Refining a Minibinder Against an Mce-Associated Membrane Protein

The target is an Mce-associated membrane protein from Nocardioides, or possibly a single domain of it. Its binding site spans helices, strands and adjoining loops, with aromatic and aliphatic side chains lying among charged ones.

Target sequence: MTLLLALACVGTGLLARTAVEASTREDRRQDALEVAEQAAAAILSYDHARLDEDVEAARAFLTPSFAREYAEYTGSTVEPRARRYRAVLTTEVLASGLETIEGEEATVLLYLNQTTRSSQLVAPRLDVSTVEIRLVWTDGQWLVAGVEPI

Starting binder, 69 residues: SMTLKEKVIKIIRKELGDDAEKYIKGVENNNIEVLEEFLKKLEEAPPRDAAYFMLGFKLFKLIKELKSQ

All structures and binding effects described here come from computation, and none has been measured in the laboratory. The binder meets the target mainly through helix 4 and the loop before it, with further contacts from helices 1 and 3. Each variant makes one swap in the incumbent, the best design so far, and is compared with it.

The first variant, F57K, scores far below the starting design. In helix 4, the phenylalanine rests against target F66, E69, Y70 and Y73. Lysine still reaches F66, E69 and Y73 and forms a salt bridge with E69, but leaves Y70. A thin, charged chain is probably a poor substitute for a broad ring in such aromatic surroundings, even with an acid nearby.

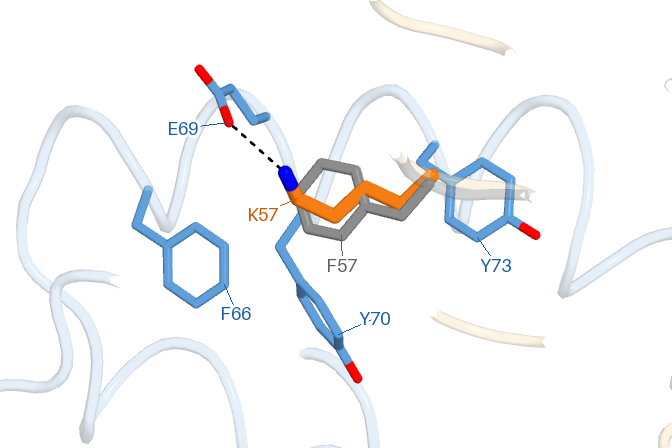
F57K beside target F66, E69, Y70 and Y73, with the old side chain in gray, the new one in orange and target residues in blue. In every panel, a dashed line is a polar contact in that particular model; the description keeps to bonds found in a majority of the models.

Y52D, also in helix 4, is predicted to improve binding. The tyrosine has no lasting contact with the target, whereas aspartate forms a salt bridge with target R81. That arginine also gains hydrogen bonds to the backbone of binder A45 and P46, and packing from binder P47. The acid plausibly holds R81 where the binder's loop can engage it. This variant becomes the incumbent.

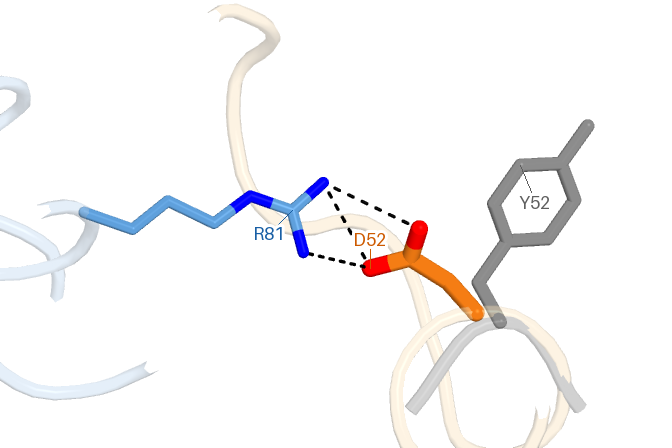
Y52D with target R81.

F60K scores level with the incumbent, which stays. On helix 4, the ring lies against target E72, Y73 and S76. Lysine keeps the Y73 contact and hydrogen-bonds to S76 and T77, so polar interactions may make up for the lost packing.

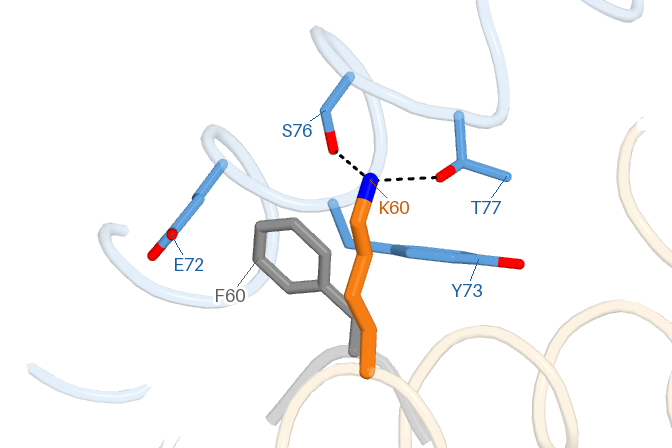
F60K with target E72, Y73, S76 and T77.

K58I is disfavored by the calculation. This helix 4 lysine hydrogen-bonds to the backbone of target V147 and pairs with target E148. Isoleucine can do neither and finds no regular partner. Binder K61 also loses its salt bridge to target E69, so the cost could have more than one source.

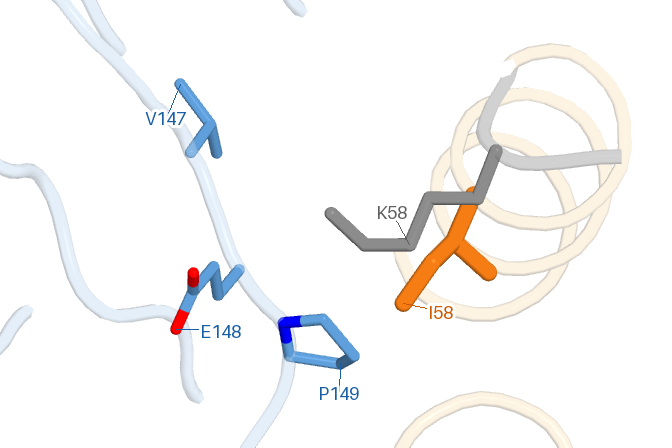
K58I with target V147, E148 and P149.

With K7I, in helix 1, predicted affinity is essentially unchanged. The lysine's salt bridge to target E148 gives way to isoleucine packing against target P149. The new contact may compensate, or the bridge may matter little while binder K58 also serves E148. The incumbent is retained.

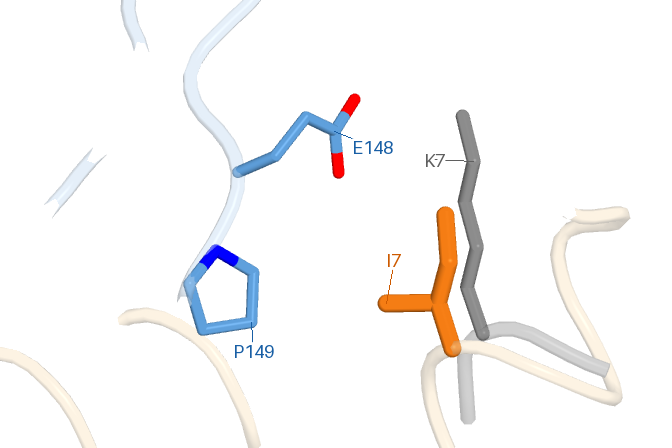
K7I with target E148 and P149.

E44D, in helix 3, makes no appreciable difference to predicted binding and is not adopted. Both acids hydrogen-bond through their backbone to target Y85, and aspartate adds a salt bridge to target R84. An extra ion pair need not pay, since both charges must give up some favorable contact with water.

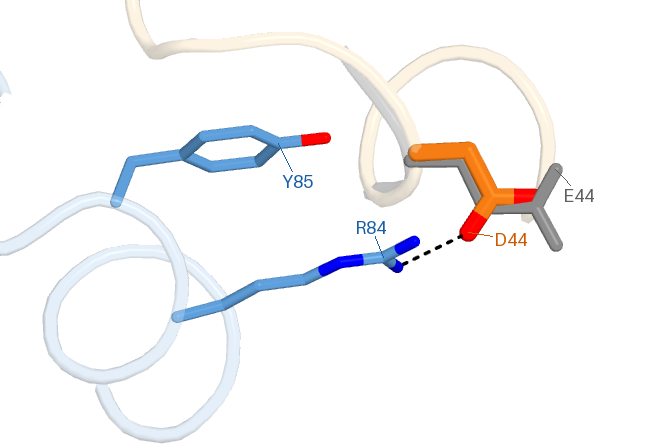
E44D with target R84 and Y85.

E44W is expected to be a weaker binder than the incumbent. The backbone hydrogen bond to target Y85 disappears, and tryptophan only grazes target R81, Y85 and Q120. Its bulk may disturb the backbone's position without earning useful packing in return.

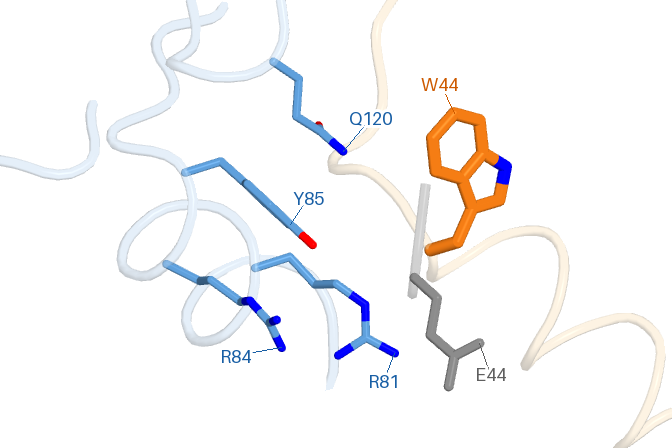
E44W with target R81, R84, Y85 and Q120.

F53V is predicted to impair binding severely. In helix 4, phenylalanine nestles among target L44, Y46, Y70, Y73 and V78, while valine reaches only L44. Binder P47 also comes away from target Y85, A87 and L89. Being hydrophobic is evidently not enough: the pocket appears to need a side chain large enough to fill it.

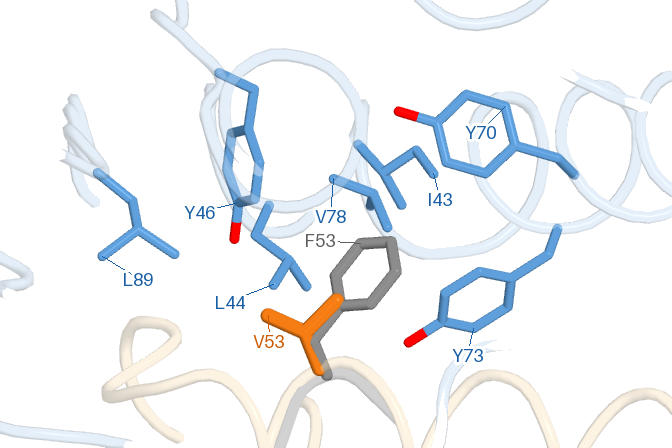
F53V with target I43, L44, Y46, Y70, Y73, V78 and L89.

L39D, in helix 3, scores about the same as the incumbent and is set aside. Leucine merely brushes target T77, and aspartate has no persistent contact. Nearby binder residues gain some contacts and lose others, with no apparent net effect.

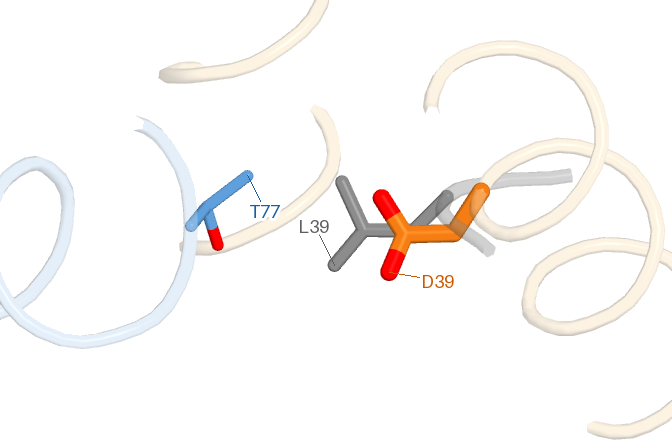
L39D with target T77.

M54F is favored by the calculation. The helix 4 methionine touches target V147 and P149, and phenylalanine keeps both while extending to target I43 and L44. A wider, more rigid side chain probably fills this hydrophobic patch more completely. The new incumbent is Y52D/M54F.

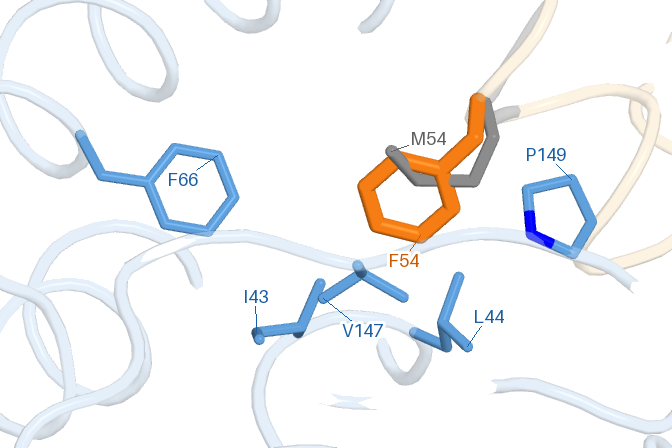
M54F with target I43, L44, F66, V147 and P149.

A51P leaves predicted affinity about where it was. Alanine hardly reaches target P149, whereas proline packs against both it and target S129. Proline is often tolerated near the start of a helix, as here in helix 4, but the added contact brings no clear benefit and the swap is not kept.

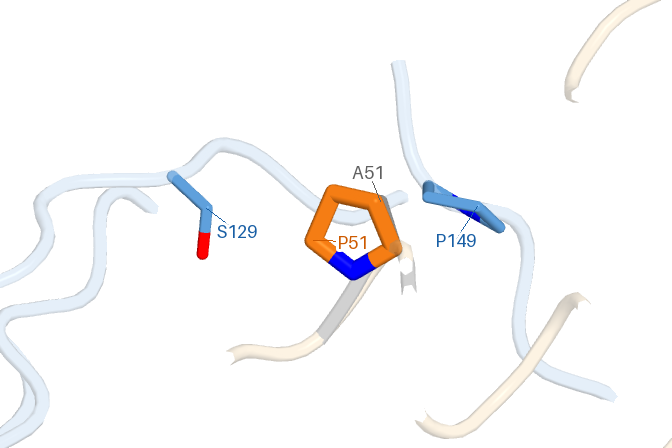
A51P with target S129 and P149.

E28M is neutral in the calculation. Neither side chain at this helix 2 position engages the target, which likely explains the indifference. The incumbent stands.

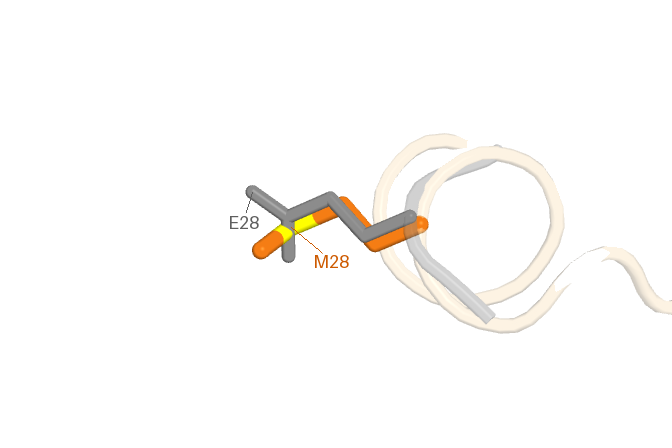
E28M, with no target residue close enough to draw.

K58I, now made in the Y52D/M54F background, scores below the incumbent. The hydrogen bond to target V147 and the salt bridge to target E148 vanish again, but this time binder K61 keeps its contacts. The repeat strengthens the inference that the interactions of K58 itself matter.

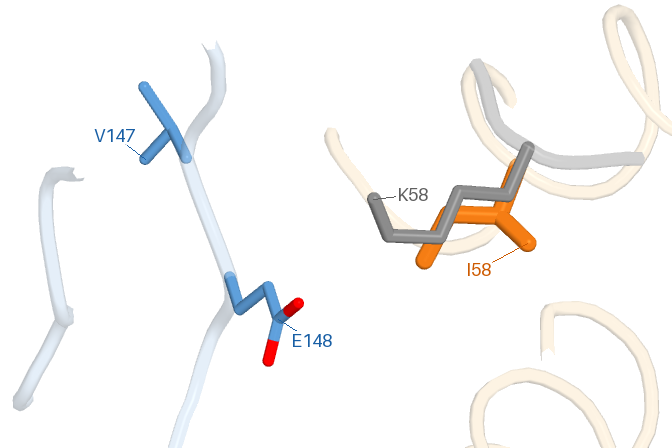
K58I with target V147 and E148.

For F54Y, predicted affinity is much lower. Tyrosine retains target L44, V147 and P149, and exchanges I43 for V131. Other variants lose I43 without penalty, so that exchange is an unlikely explanation. More probably the added hydroxyl is crowded or stranded in a nonpolar space that suits methionine and, better still, phenylalanine.

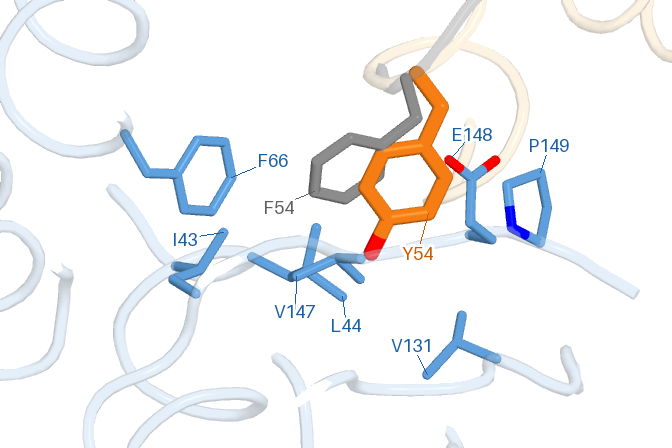
F54Y with target I43, L44, F66, V131, V147, E148 and P149.

F38Y scores on a par with the incumbent and is not carried forward. Neither ring at this helix 3 position makes sustained contact with the target. The same added hydroxyl that is costly at binder position 54 seems harmless away from the interface.

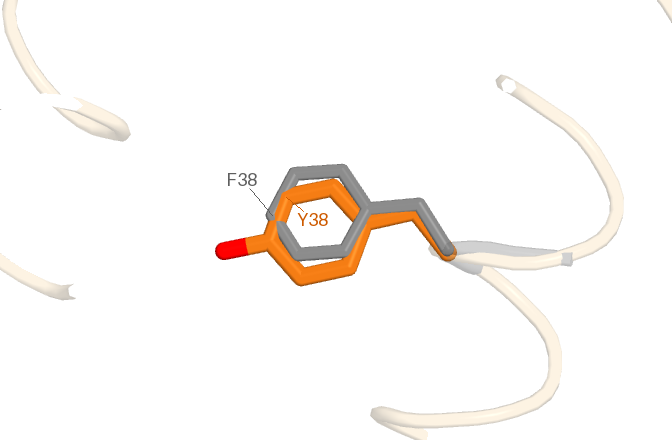
F38Y, with no target residue near enough to show.

E43R, in helix 3, is expected to bind about as well as the incumbent, which remains. Arginine packs against and hydrogen-bonds to target T77 just as glutamate does, although a backbone hydrogen bond to target R84 is lost. Threonine is uncharged, which may be why either charge serves.

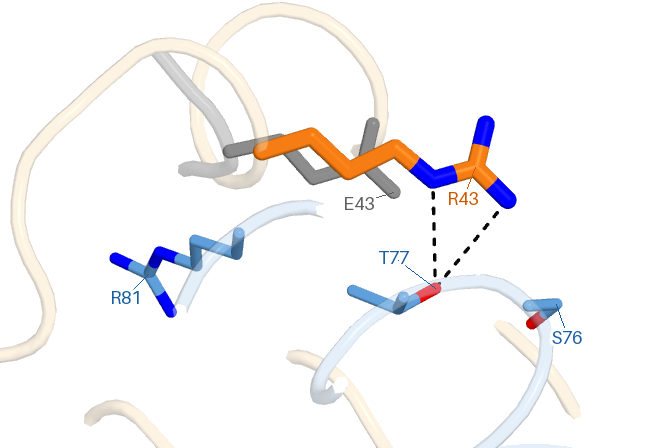
E43R with target S76, T77 and R81.

F60L neither raises nor lowers predicted affinity appreciably, so phenylalanine stays. Leucine holds on to target E72 and Y73 and lets go of S76. Together with F60K, this suggests that the position needs no aromatic ring.

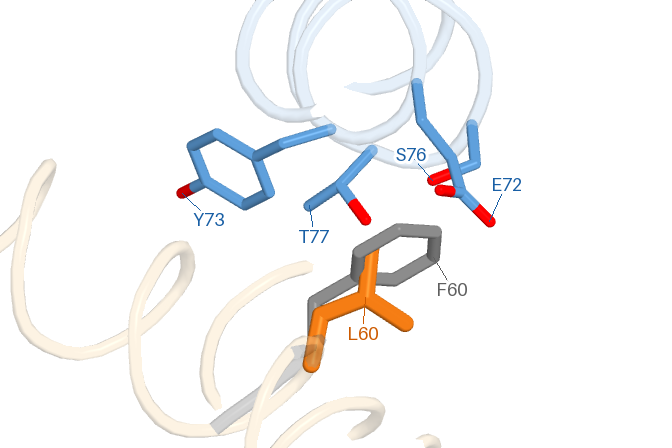
F60L with target E72, Y73, S76 and T77.

A45F, in the loop before helix 4, scores much like the incumbent and is passed over. The backbone hydrogen bond to target R81 persists and another forms to target Y85, while binder E43 loses its hydrogen bond to target T77. The ring itself finds no packing, so this position seems to act through its backbone.

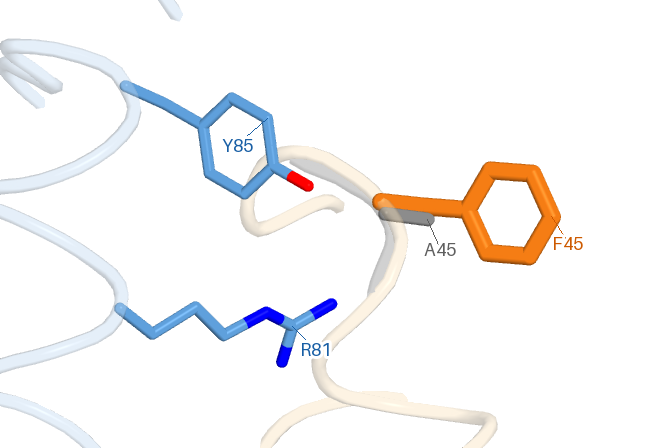
A45F with target R81 and Y85.

A50S, at the start of helix 4, is strongly disfavored by the calculation. Serine preserves alanine's packing against target L44 and its backbone hydrogen bond to target Q114, and adds a hydrogen bond to target S129. Elsewhere, binder K14, F53 and F54 lose contact with target I150, Y46 and I43, respectively. These shifts do not readily explain so large a penalty, though the hydroxyl may be costly to bury in a tight space.

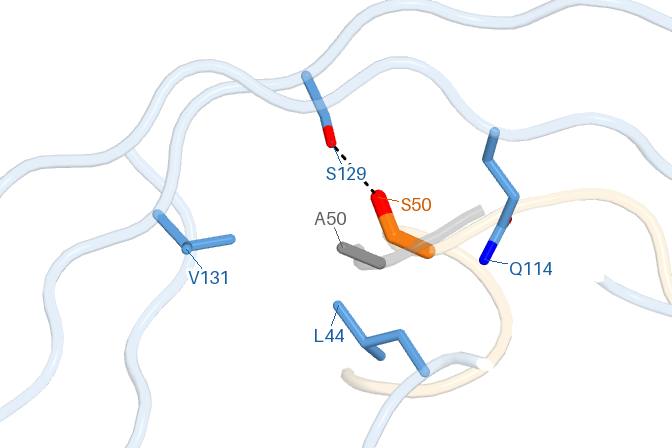
A50S with target L44, Q114, S129 and V131.

The best design overall is Y52D/M54F. It is predicted to bind more strongly than the starting design, and its interface is modelled with confidence.

Final binder: SMTLKEKVIKIIRKELGDDAEKYIKGVENNNIEVLEEFLKKLEEAPPRDAADFFLGFKLFKLIKELKSQ

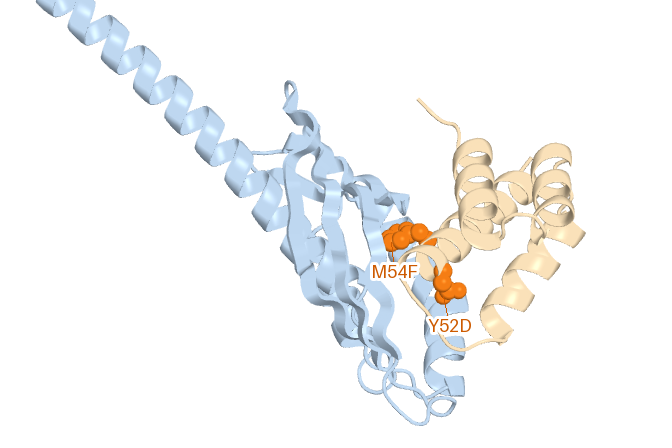
The final complex, with the target in pale blue, the binder in pale orange and the side chains changed by Y52D/M54F as orange spheres.

Against this target, the predictions favor a well-filled hydrophobic core on binder helix 4. Phenylalanine is preferred at position 53, among target L44, Y46, Y70, Y73 and V78; at 54, against target I43, L44, V147 and P149; and at 57, beside target F66 and Y73. Position 50 does better with alanine than with serine. Around that core, the favored charges are aspartate at 52 for target R81 and lysine at 58 for target E148 and the V147 backbone. Binder positions 7, 28, 38, 39, 43, 45, 51 and 60 tolerate the swaps tried, and 44 accepts either acid.

The changes to avoid, by the same predictions, are shrinking the side chain at 53, putting a charge at 57, adding a hydroxyl at 50 or 54, replacing the lysine at 58 with a hydrophobic residue, and placing a bulky ring at 44. A new hydrogen bond or salt bridge appears to be a poor trade when it compromises the nonpolar fit.